Designing a small helical binder for a Streptomyces core-binding domain

A protein surface made largely of loops poses a mixed chemical problem. Exposed backbone groups need hydrogen-bond partners, hydrophobic side chains favor shelter from water, and charged side chains must stay solvated or find a counter-charge. A binder has to meet these demands within one small area. Our target, a core-binding (CB) domain-containing protein from an unclassified Streptomyces, presents such a site, with loops bordered by helices.

The target sequence is: MAEREVSGLLVARVGSVEATAVASLPWVVLDGAGRSITPASEFLRELLACGNTPAFCRSYAFDLLRWFRFLAAVDVEWSRAKREDVRDFVLWLRTCHNPARDRRRPDAPTPGSLNARTGKPYLKSGYAPATINHAVSVLAAFYDHHLQTGQGPLVSPVPPPVP

The starting binder, a miniprotein of 64 residues, is: MSIEAELARNRDNIAARIARYAEAGDIESLREVRDQLRDLGVPPSHPLAQAFKREVREIVDRLA

In silico complex, binder last:
């Protein structure tokens, strides 16, 4: 089963990003059972320790939440993720319904609706390219952190950045 | 970048991970390393992958 179809993939909107009272970890990512996602917490703690702001950490936490939601949907452990899983995540982000994009222009068709002239579905409104690039950068930093501490996959699933 | 190049780039980290699991007697984590090495998609004869697979096998045999 090498190939996975991401169009129409249902990713449950479970879990959350929550503020904490812990100064060294202002933001945590919770899974659908309300449990902390330990590898995300370890990474977010390191981000803050390196001098990043809580707002920066919160931004990273949301990208990690989307990643872990995707992993749950495709039944892949974060420590076994491969390049194809990140590729599929990016494809899903491009094609999924983005709640922040619900403020569409008045004359724009609803993503996923049928075109009355052709009978074909309109393309879904995904995340903006800059948002997707940020998510990939977050994953790169997340996996680099864990590789250096002996956790996660043996090699990063995120390709090296293009110079 | 090829998967062979990524394996080489991570050689020291993988070696340190294997050593840590060996010291802890953590056979389950060593078996996970074996499984991931098998599943990387490098040629079966790749020298670095073979060296790691042999090392993990020897440690697991000693601990089991």
């Amino acid at each position: 089963m090498a190939e996975r179809e991401v169009s129409g993939l249902l990713v449950a909107r479970v879990g959350s990003v929550e503020a904490t009272a812990v100064a060294s970890l202002p933001w945590v990512v919770l899974d659908g059972a309300g449990r902390s996602i330990t590898p995300a917490s370890e990474f977010l703690r390191e981000l803050l320790a390196c001098g990043n702001t809580p707002a920066f950490c919160r931004s990273y936490a949301f990208d990690l939440l989307r990643w872990f939601r995707f992993l749950a949907a495709v039944d892949v452990e974060w420590s076994r993720a491969k390049r194809e899983d990140v590729r599929d995540f990016v494809l899903w982000l491009r094609t999924c319904h983005n709640p922040a994009r619900d403020r569409r222009r008045p004359d724009a068709p609803t993503p996923g609706s049928l075109n009355a002239r052709t009978g074909k579905p309109y393309l879904k409104s995904g995340y903006a390219p800059a948002t997707i690039n940020h998510a990939v950068s977050v994953l790169a930093a997340f996996y680099d952190h864990h590789l250096q501490t002996g956790q996660g996959p043996l090699v990063s699933p995120v390709p090296p950045p293009v110079p | 970048m090829s998967i062979e190049a990524e394996l080489a780039r991570n050689r020291d980290n993988i070696a340190a991970r294997i050593a840590r699991y060996a010291e802890a007697g953590d056979i389950e984590s060593l078996r996970e390393v074996r499984d991931q090495l098998r599943d990387l998609g490098v040629p079966p004869s790749h020298p670095l992958a073979q060296a790691f697979k042999r090392e993990v096998r020897e440690i697991v045999d000693r601990l089991a």

All structures and outcomes here are computed, with each effect on binding inferred from a predicted complex and none measured.

In the starting model, binder residues Ile14, Val33 and Leu37 gather around target Leu154, while Glu6 and Leu40 rest against target Val155. The binder's Arg17 and Arg20 hydrogen-bond to the loop that begins at target Gly150, and its N-terminus reaches target Arg83. Mutations are always in the binder, and residues numbered 79 and above belong to the target. Each mutant is made from, and compared with, the best design so far, which we call the template.

We begin with tryptophan in place of Gln36, which gives a poorer predicted binder. Gln36, on the second helix, hydrogen-bonds to the backbone of target Ser79 and Leu154 and also lies against Leu154. With tryptophan, the binder has no reliable placement. A large, rigid ring may be hard to fit where a flexible chain sat.

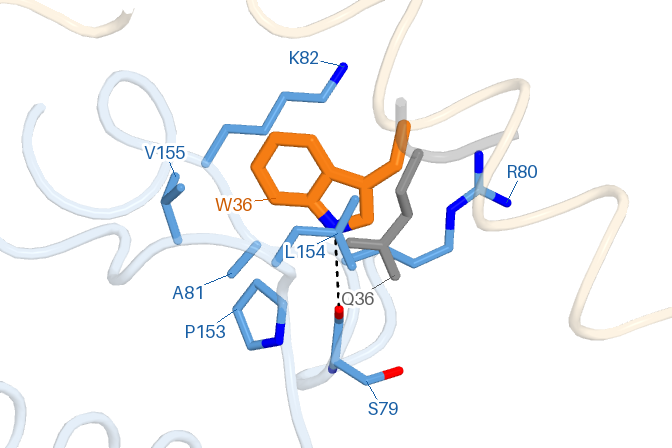
Tryptophan in place of Gln36 near target Ser79, Arg80 and Leu154, with the old side chain gray, the new one orange and target residues blue. Here and below, any dashes link polar atoms that lie close in one sampled model; only those that persist from model to model count as bonds in the text.

The next mutant has glutamate in place of Arg17, arginine in place of Gln36 and alanine in place of Ile59. It is a far poorer predicted binder, and its position is uncertain. Arg17, on the first helix, hydrogen-bonds to the target backbone from Gly150 through Pro153. Arginine can donate to several carbonyls at once, which a glutamate carboxylate cannot do. That is a plausible cause, but Gln36 is lost too, and Ile59, though it makes no steady target contact, could matter to the fold.

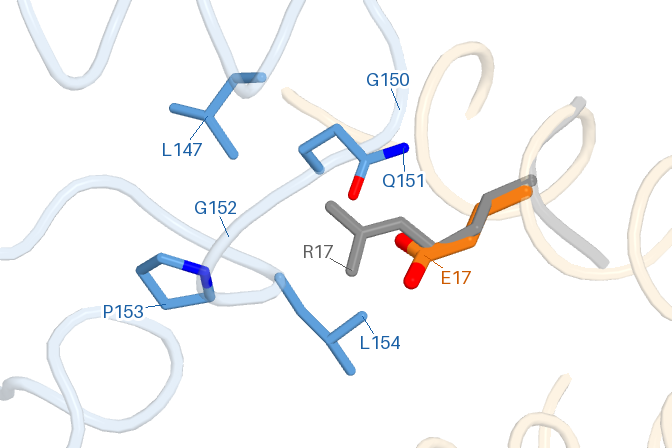
Glutamate in place of Arg17, overlaid on the template's pose beside target Gly150 through Leu154.

Methionine in place of Leu7, with valine in place of Ile14, yields a poorer predicted binder. In the template, Leu7 grazes target Val155 and Ile14 presses against Leu154. Valine is a carbon shorter and may cover Leu154 less well, but the mutant's model is too uncertain to show this.

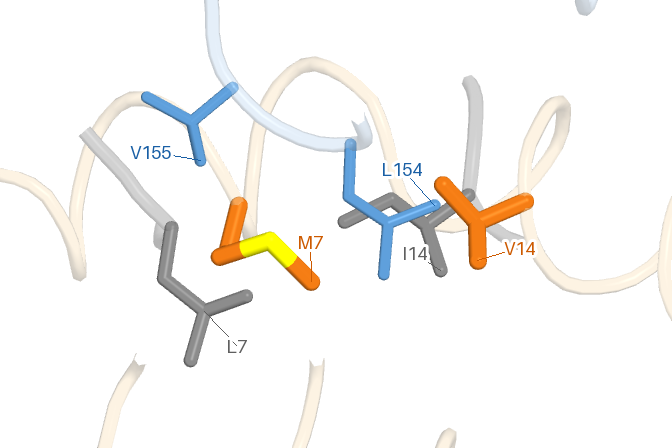
Methionine in place of Leu7 and valine in place of Ile14, with target Leu154 and Val155.

With leucine in place of Ile3 and threonine in place of Asp39, the mutant is a better predicted binder. Ile3 only brushes target Val155, whereas Leu3 lies against Arg83, whose side chain offers a hydrocarbon stretch as well as a charge. Asp39 is barely in reach of target Arg80 and Lys82, whereas Thr39 hydrogen-bonds to Lys82. Either new contact could explain the gain, and both mutations enter the template.

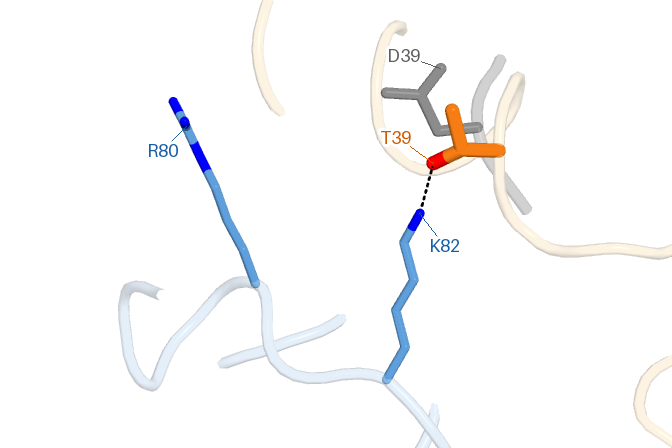
Threonine in place of Asp39, with target Arg80 and Lys82.

Now take tyrosine in place of Leu7, aspartate in place of Asn13 and isoleucine in place of Gln36. The result is a much poorer predicted binder, with no dependable arrangement of the complex. Leu7 and Asn13 make only marginal contacts, the latter with target Leu147 and Gln148. Added bulk, a new charge or a branched side chain at position 36 could each be responsible.

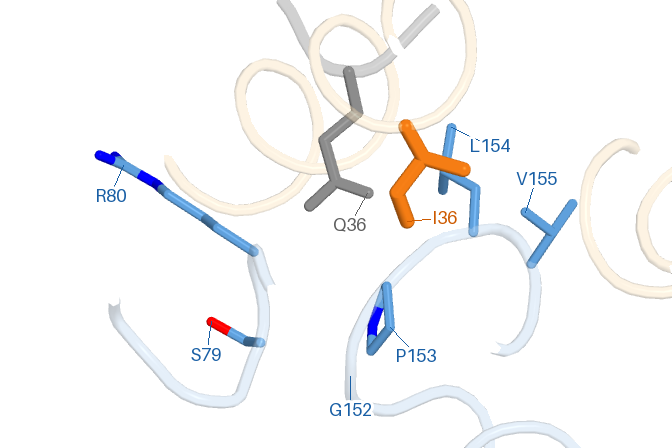
Isoleucine in place of Gln36, overlaid on the template's pose near target Ser79, Arg80 and Leu154.

Histidine in place of Tyr21, isoleucine in place of Val33 and methionine in place of Gln36 together make a poorer predicted binder. Met36 trades the glutamine's hydrogen bonds for packing against target Arg80 and Leu154. Ile33, although larger than valine, keeps only slight contact with Leu154, and His21 loses the tyrosine's light touch on Gly150. Elsewhere, Glu6 gains a salt bridge to Arg83 and Leu40 reaches Leu154, but Leu3 leaves Arg83 and Arg17 loses its bonds to Gln151 and Pro153. The effects spread well beyond the mutated positions.

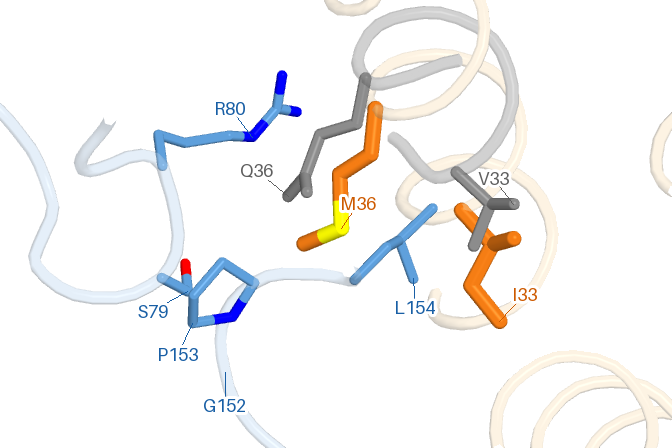
Methionine in place of Gln36 and isoleucine in place of Val33, with target Ser79, Arg80 and Leu154.

Glutamine in place of Asn10 produces a far poorer predicted binder. Asn10 sits at the fringe of target Leu147, Leu154 and Val155. Glutamine adds just one methylene group, yet the complex can no longer be modelled with confidence. Such light contacts do not explain so large an effect.

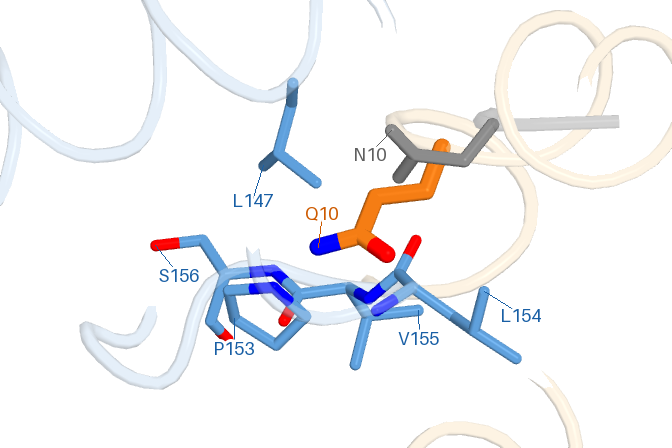
Glutamine in place of Asn10, overlaid on the template's pose near target Leu147, Leu154 and Val155.

A mutant with glutamate in place of Arg9 and valine in place of Leu37 is a poorer predicted binder. Position 9 has no steady target contact in either form. Leu37 sits against target Leu154, which the shorter valine hardly reaches. Thinner hydrophobic cover is the likelier cause, and a new salt bridge from Glu6 to target Arg83 does not make up the loss.

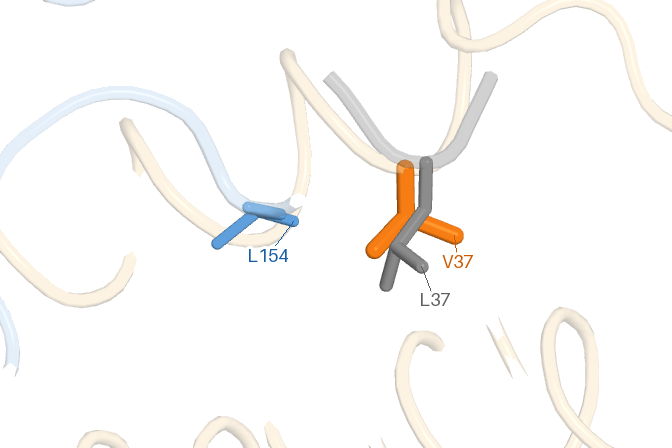
Valine in place of Leu37, with target Leu154.

Combining arginine in place of Glu6, glutamate in place of Arg17 and arginine in place of Gln36 gives a far poorer predicted binder. No credible complex emerges. The template's Glu6 lies against target Val155 and Pro160, and Arg17 again gives up its backbone bonding. The new arginines also bring positive charge toward target Arg80 and Arg83, so repulsion may contribute.

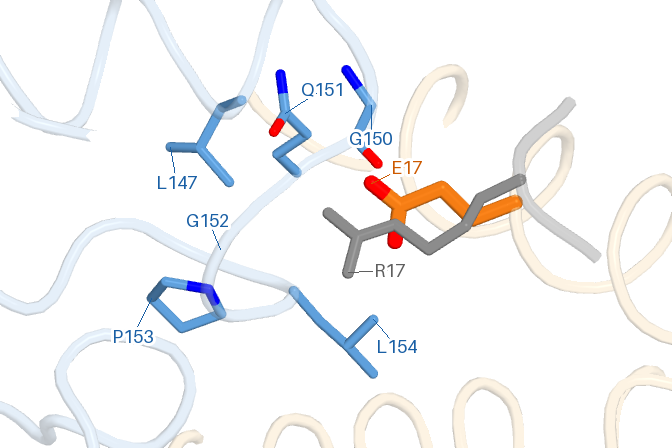
Glutamate in place of Arg17, overlaid on the template's pose near target Leu147 and Gly150 through Leu154.

Methionine in place of Gln36, on its own, is a better predicted binder. The hydrogen bonds to target Ser79 and Leu154 disappear, and the methionine nestles against Arg80 and Leu154. A flexible, unbranched, nonpolar chain seems to suit this space better than either an amide or a bulky ring. The earlier setback with Met36 therefore points to its companions, His21, Ile33 or both. Met36 joins the template.

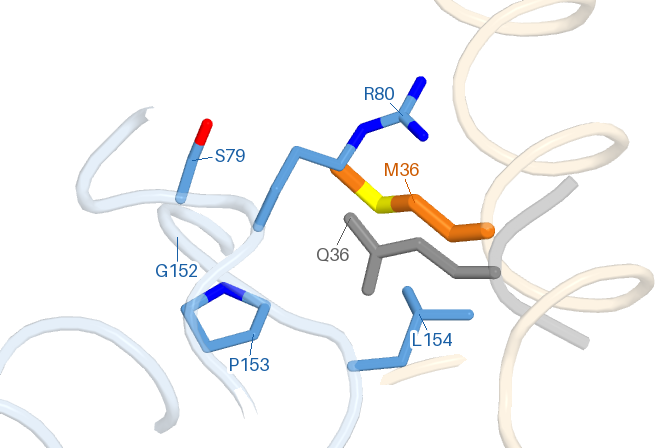
Methionine in place of Gln36, with target Ser79, Arg80 and Leu154.

Putting alanine in place of both Glu32 and Val33 makes a much poorer predicted binder. Glu32 forms a salt bridge with target Arg80 in the starting design, but in this template it only skims that residue, as does Ala32. The clearer change is at position 33, where alanine largely loses valine's contact with Leu154. This again suggests that Leu154 needs close cover.

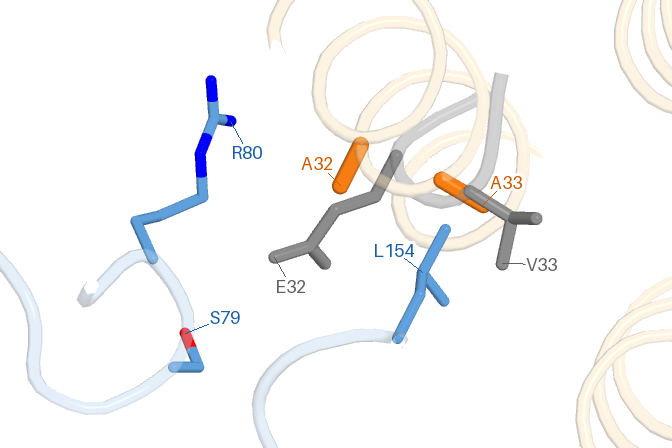
Alanine in place of Glu32 and Val33, with target Ser79, Arg80 and Leu154.

Valine in place of Leu7, with tryptophan in place of both Glu32 and Met36, gives a far poorer predicted binder. The rings do find partners: Trp32 meets target Arg80, Pro153 and Leu154, and Trp36 meets Leu154 and Val155. Asn10 also reaches Val155. However, Val7 and Leu40 lose Val155, Leu37 loses Leu154, and Thr39 loses its backbone hydrogen bond with Lys82. The rings may hold the rest of the second helix away from the target.

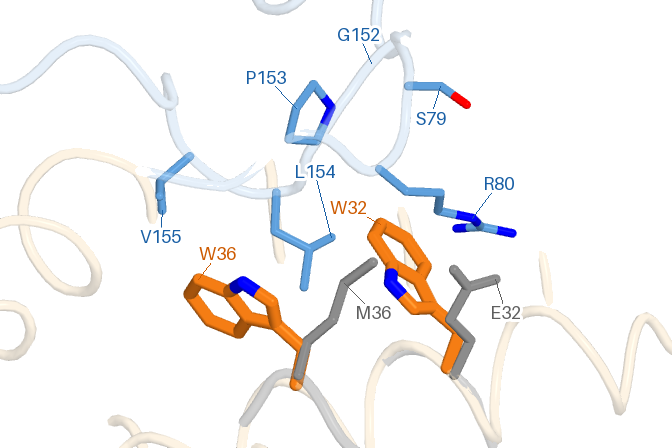
Tryptophan in place of Glu32 and Met36 near target Arg80, Pro153, Leu154 and Val155, with the old binder overlaid on the new pose.

Glutamine in place of Asn10, now in the Met36 template, is again a far poorer predicted binder. The asparagine's faint contacts with target Leu147, Leu154 and Val155 give way to an uncertain model, and the reason remains unclear.

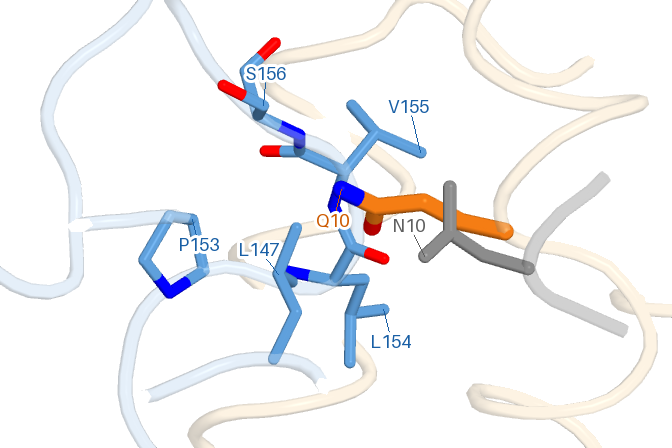
Glutamine in place of Asn10, overlaid on the Met36 template's pose near target Leu147, Leu154 and Val155.

Threonine in place of Ser2 and leucine in place of Glu6 result in a much poorer predicted binder, with no trustworthy placement. Ser2 is only marginally in contact with target Arg83, while Glu6 rests on Val155 and Pro160. Leucine might seem a natural match for those nonpolar neighbors, but it removes a negative charge near Arg83. Threonine could also alter how the first helix begins.

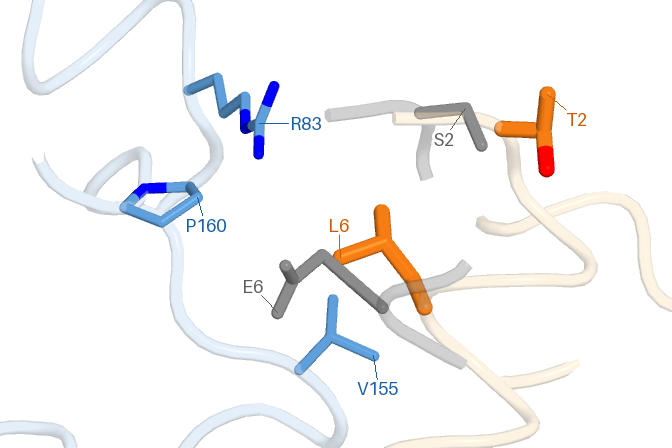
Leucine in place of Glu6 and threonine in place of Ser2, with target Arg83, Val155 and Pro160.

With phenylalanine in place of Leu3, we get a far poorer predicted binder. Leu3 fits against target Arg83, but the mutant has no well-defined position. Aromatic rings often stack with arginine, so the difficulty here may be one of shape or space.

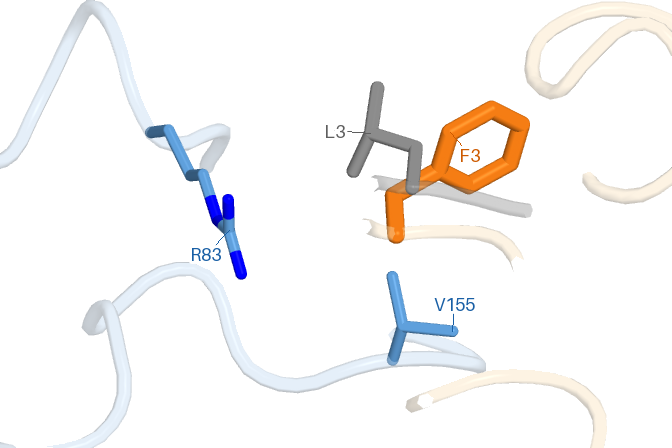
Phenylalanine in place of Leu3, with target Arg83 and Val155.

Consider isoleucine in place of both Leu3 and Leu40, plus glutamine in place of Asn10. This is a far poorer predicted binder. The binder shifts on the target, none of the mutated positions keeps a steady contact, and Glu6 leaves Pro160. Isoleucine branches closer to the backbone than leucine and may fit Arg83 and Val155 less well, but Gln10 alone already causes a large loss in this template.

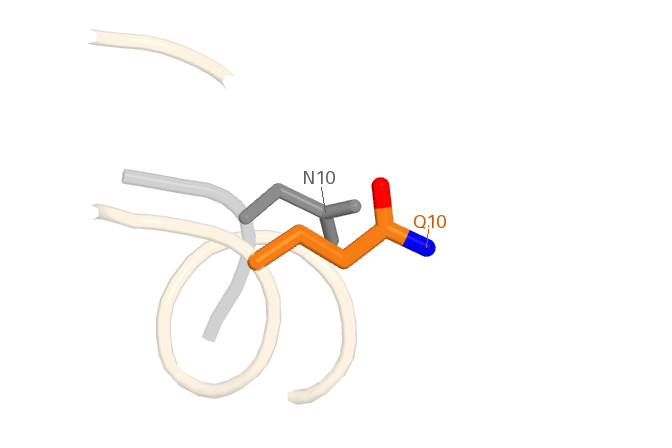
Glutamine in place of Asn10, with the old binder overlaid on the new pose and no target residue close enough to draw.

Phenylalanine in place of Leu3, paired with tyrosine in place of Arg20, makes a much poorer predicted binder. The complex is again uncertain. Arg20 hydrogen-bonds to the backbone of target Gly150, which tyrosine may not reproduce. Since Phe3 is so unfavorable by itself, we learn little about position 20.

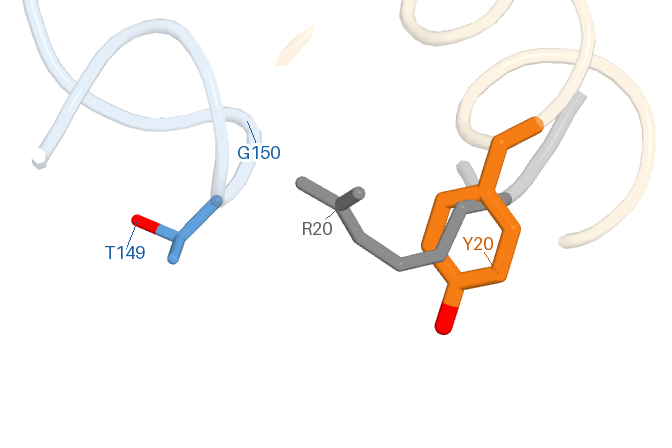
Tyrosine in place of Arg20, overlaid on the template's pose beside target Thr149 and Gly150.

Glycine in place of Met1, glutamine in place of Asn10 and leucine in place of Phe52 give a better predicted binder. Gly1 keeps the backbone hydrogen bond with target Arg83 while giving up methionine's contact with Pro160. Gln10 now settles against Leu147 and Val155, which asparagine only grazed. Position 52, on the third helix, has no steady target contact before or after. Because Gln10 alone is unfavorable in the same template, its effect appears to depend on Gly1, Leu52 or both, though the contacts do not reveal how. All three mutations are kept.

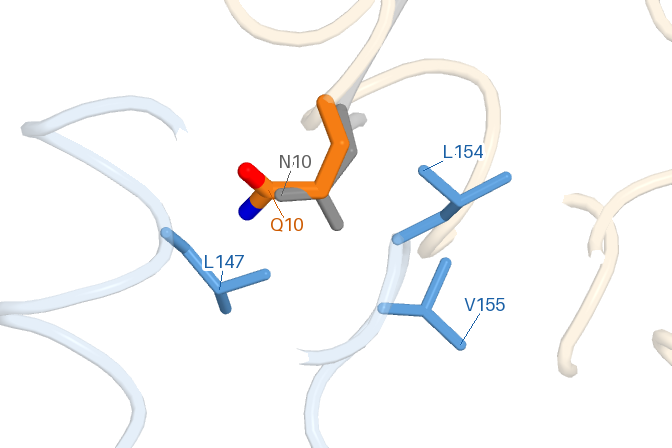
Glutamine in place of Asn10, with target Leu147, Leu154 and Val155.

This mutant is the best design overall, a far better predicted binder than the start, with a confidently modelled interface. It carries Gly1, Leu3, Gln10, Met36, Thr39 and Leu52.

Its sequence is: GSLEAELARQRDNIAARIARYAEAGDIESLREVRDMLRTLGVPPSHPLAQALKREVREIVDRLA

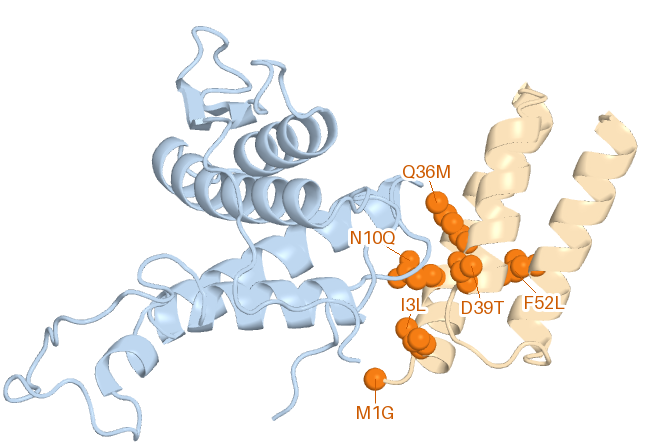
The final complex, with the target pale blue, the binder pale orange and the side chains that differ from the start as orange spheres.

What does this target want from a binder? The predictions favor close aliphatic cover for its exposed hydrophobic residues. Binder residues Ile14, Val33, Met36 and Leu37 surround target Leu154, while Glu6, Leu7, Gln10 and Leu40 meet Val155. The clearest single lesson is at position 36, where flexible methionine is preferred to glutamine, and tryptophan is disfavored.

Around this core, the favored design supplies hydrogen-bond donors, Arg17 and Arg20, to the target backbone from Gly150 through Pro153. Along the target's basic edge, Asp35 pairs with Arg80, Thr39 makes a backbone hydrogen bond with Lys82, and Gly1 and Leu3 engage Arg83.

The predictions argue against aromatic bulk at binder positions 3 and 36, and against glutamine at position 10 without its accompanying mutations. Less directly, since these changes come only in combinations, they disfavor shortening the side chains around target Leu154, reversing the charge of Arg17 and replacing Glu6.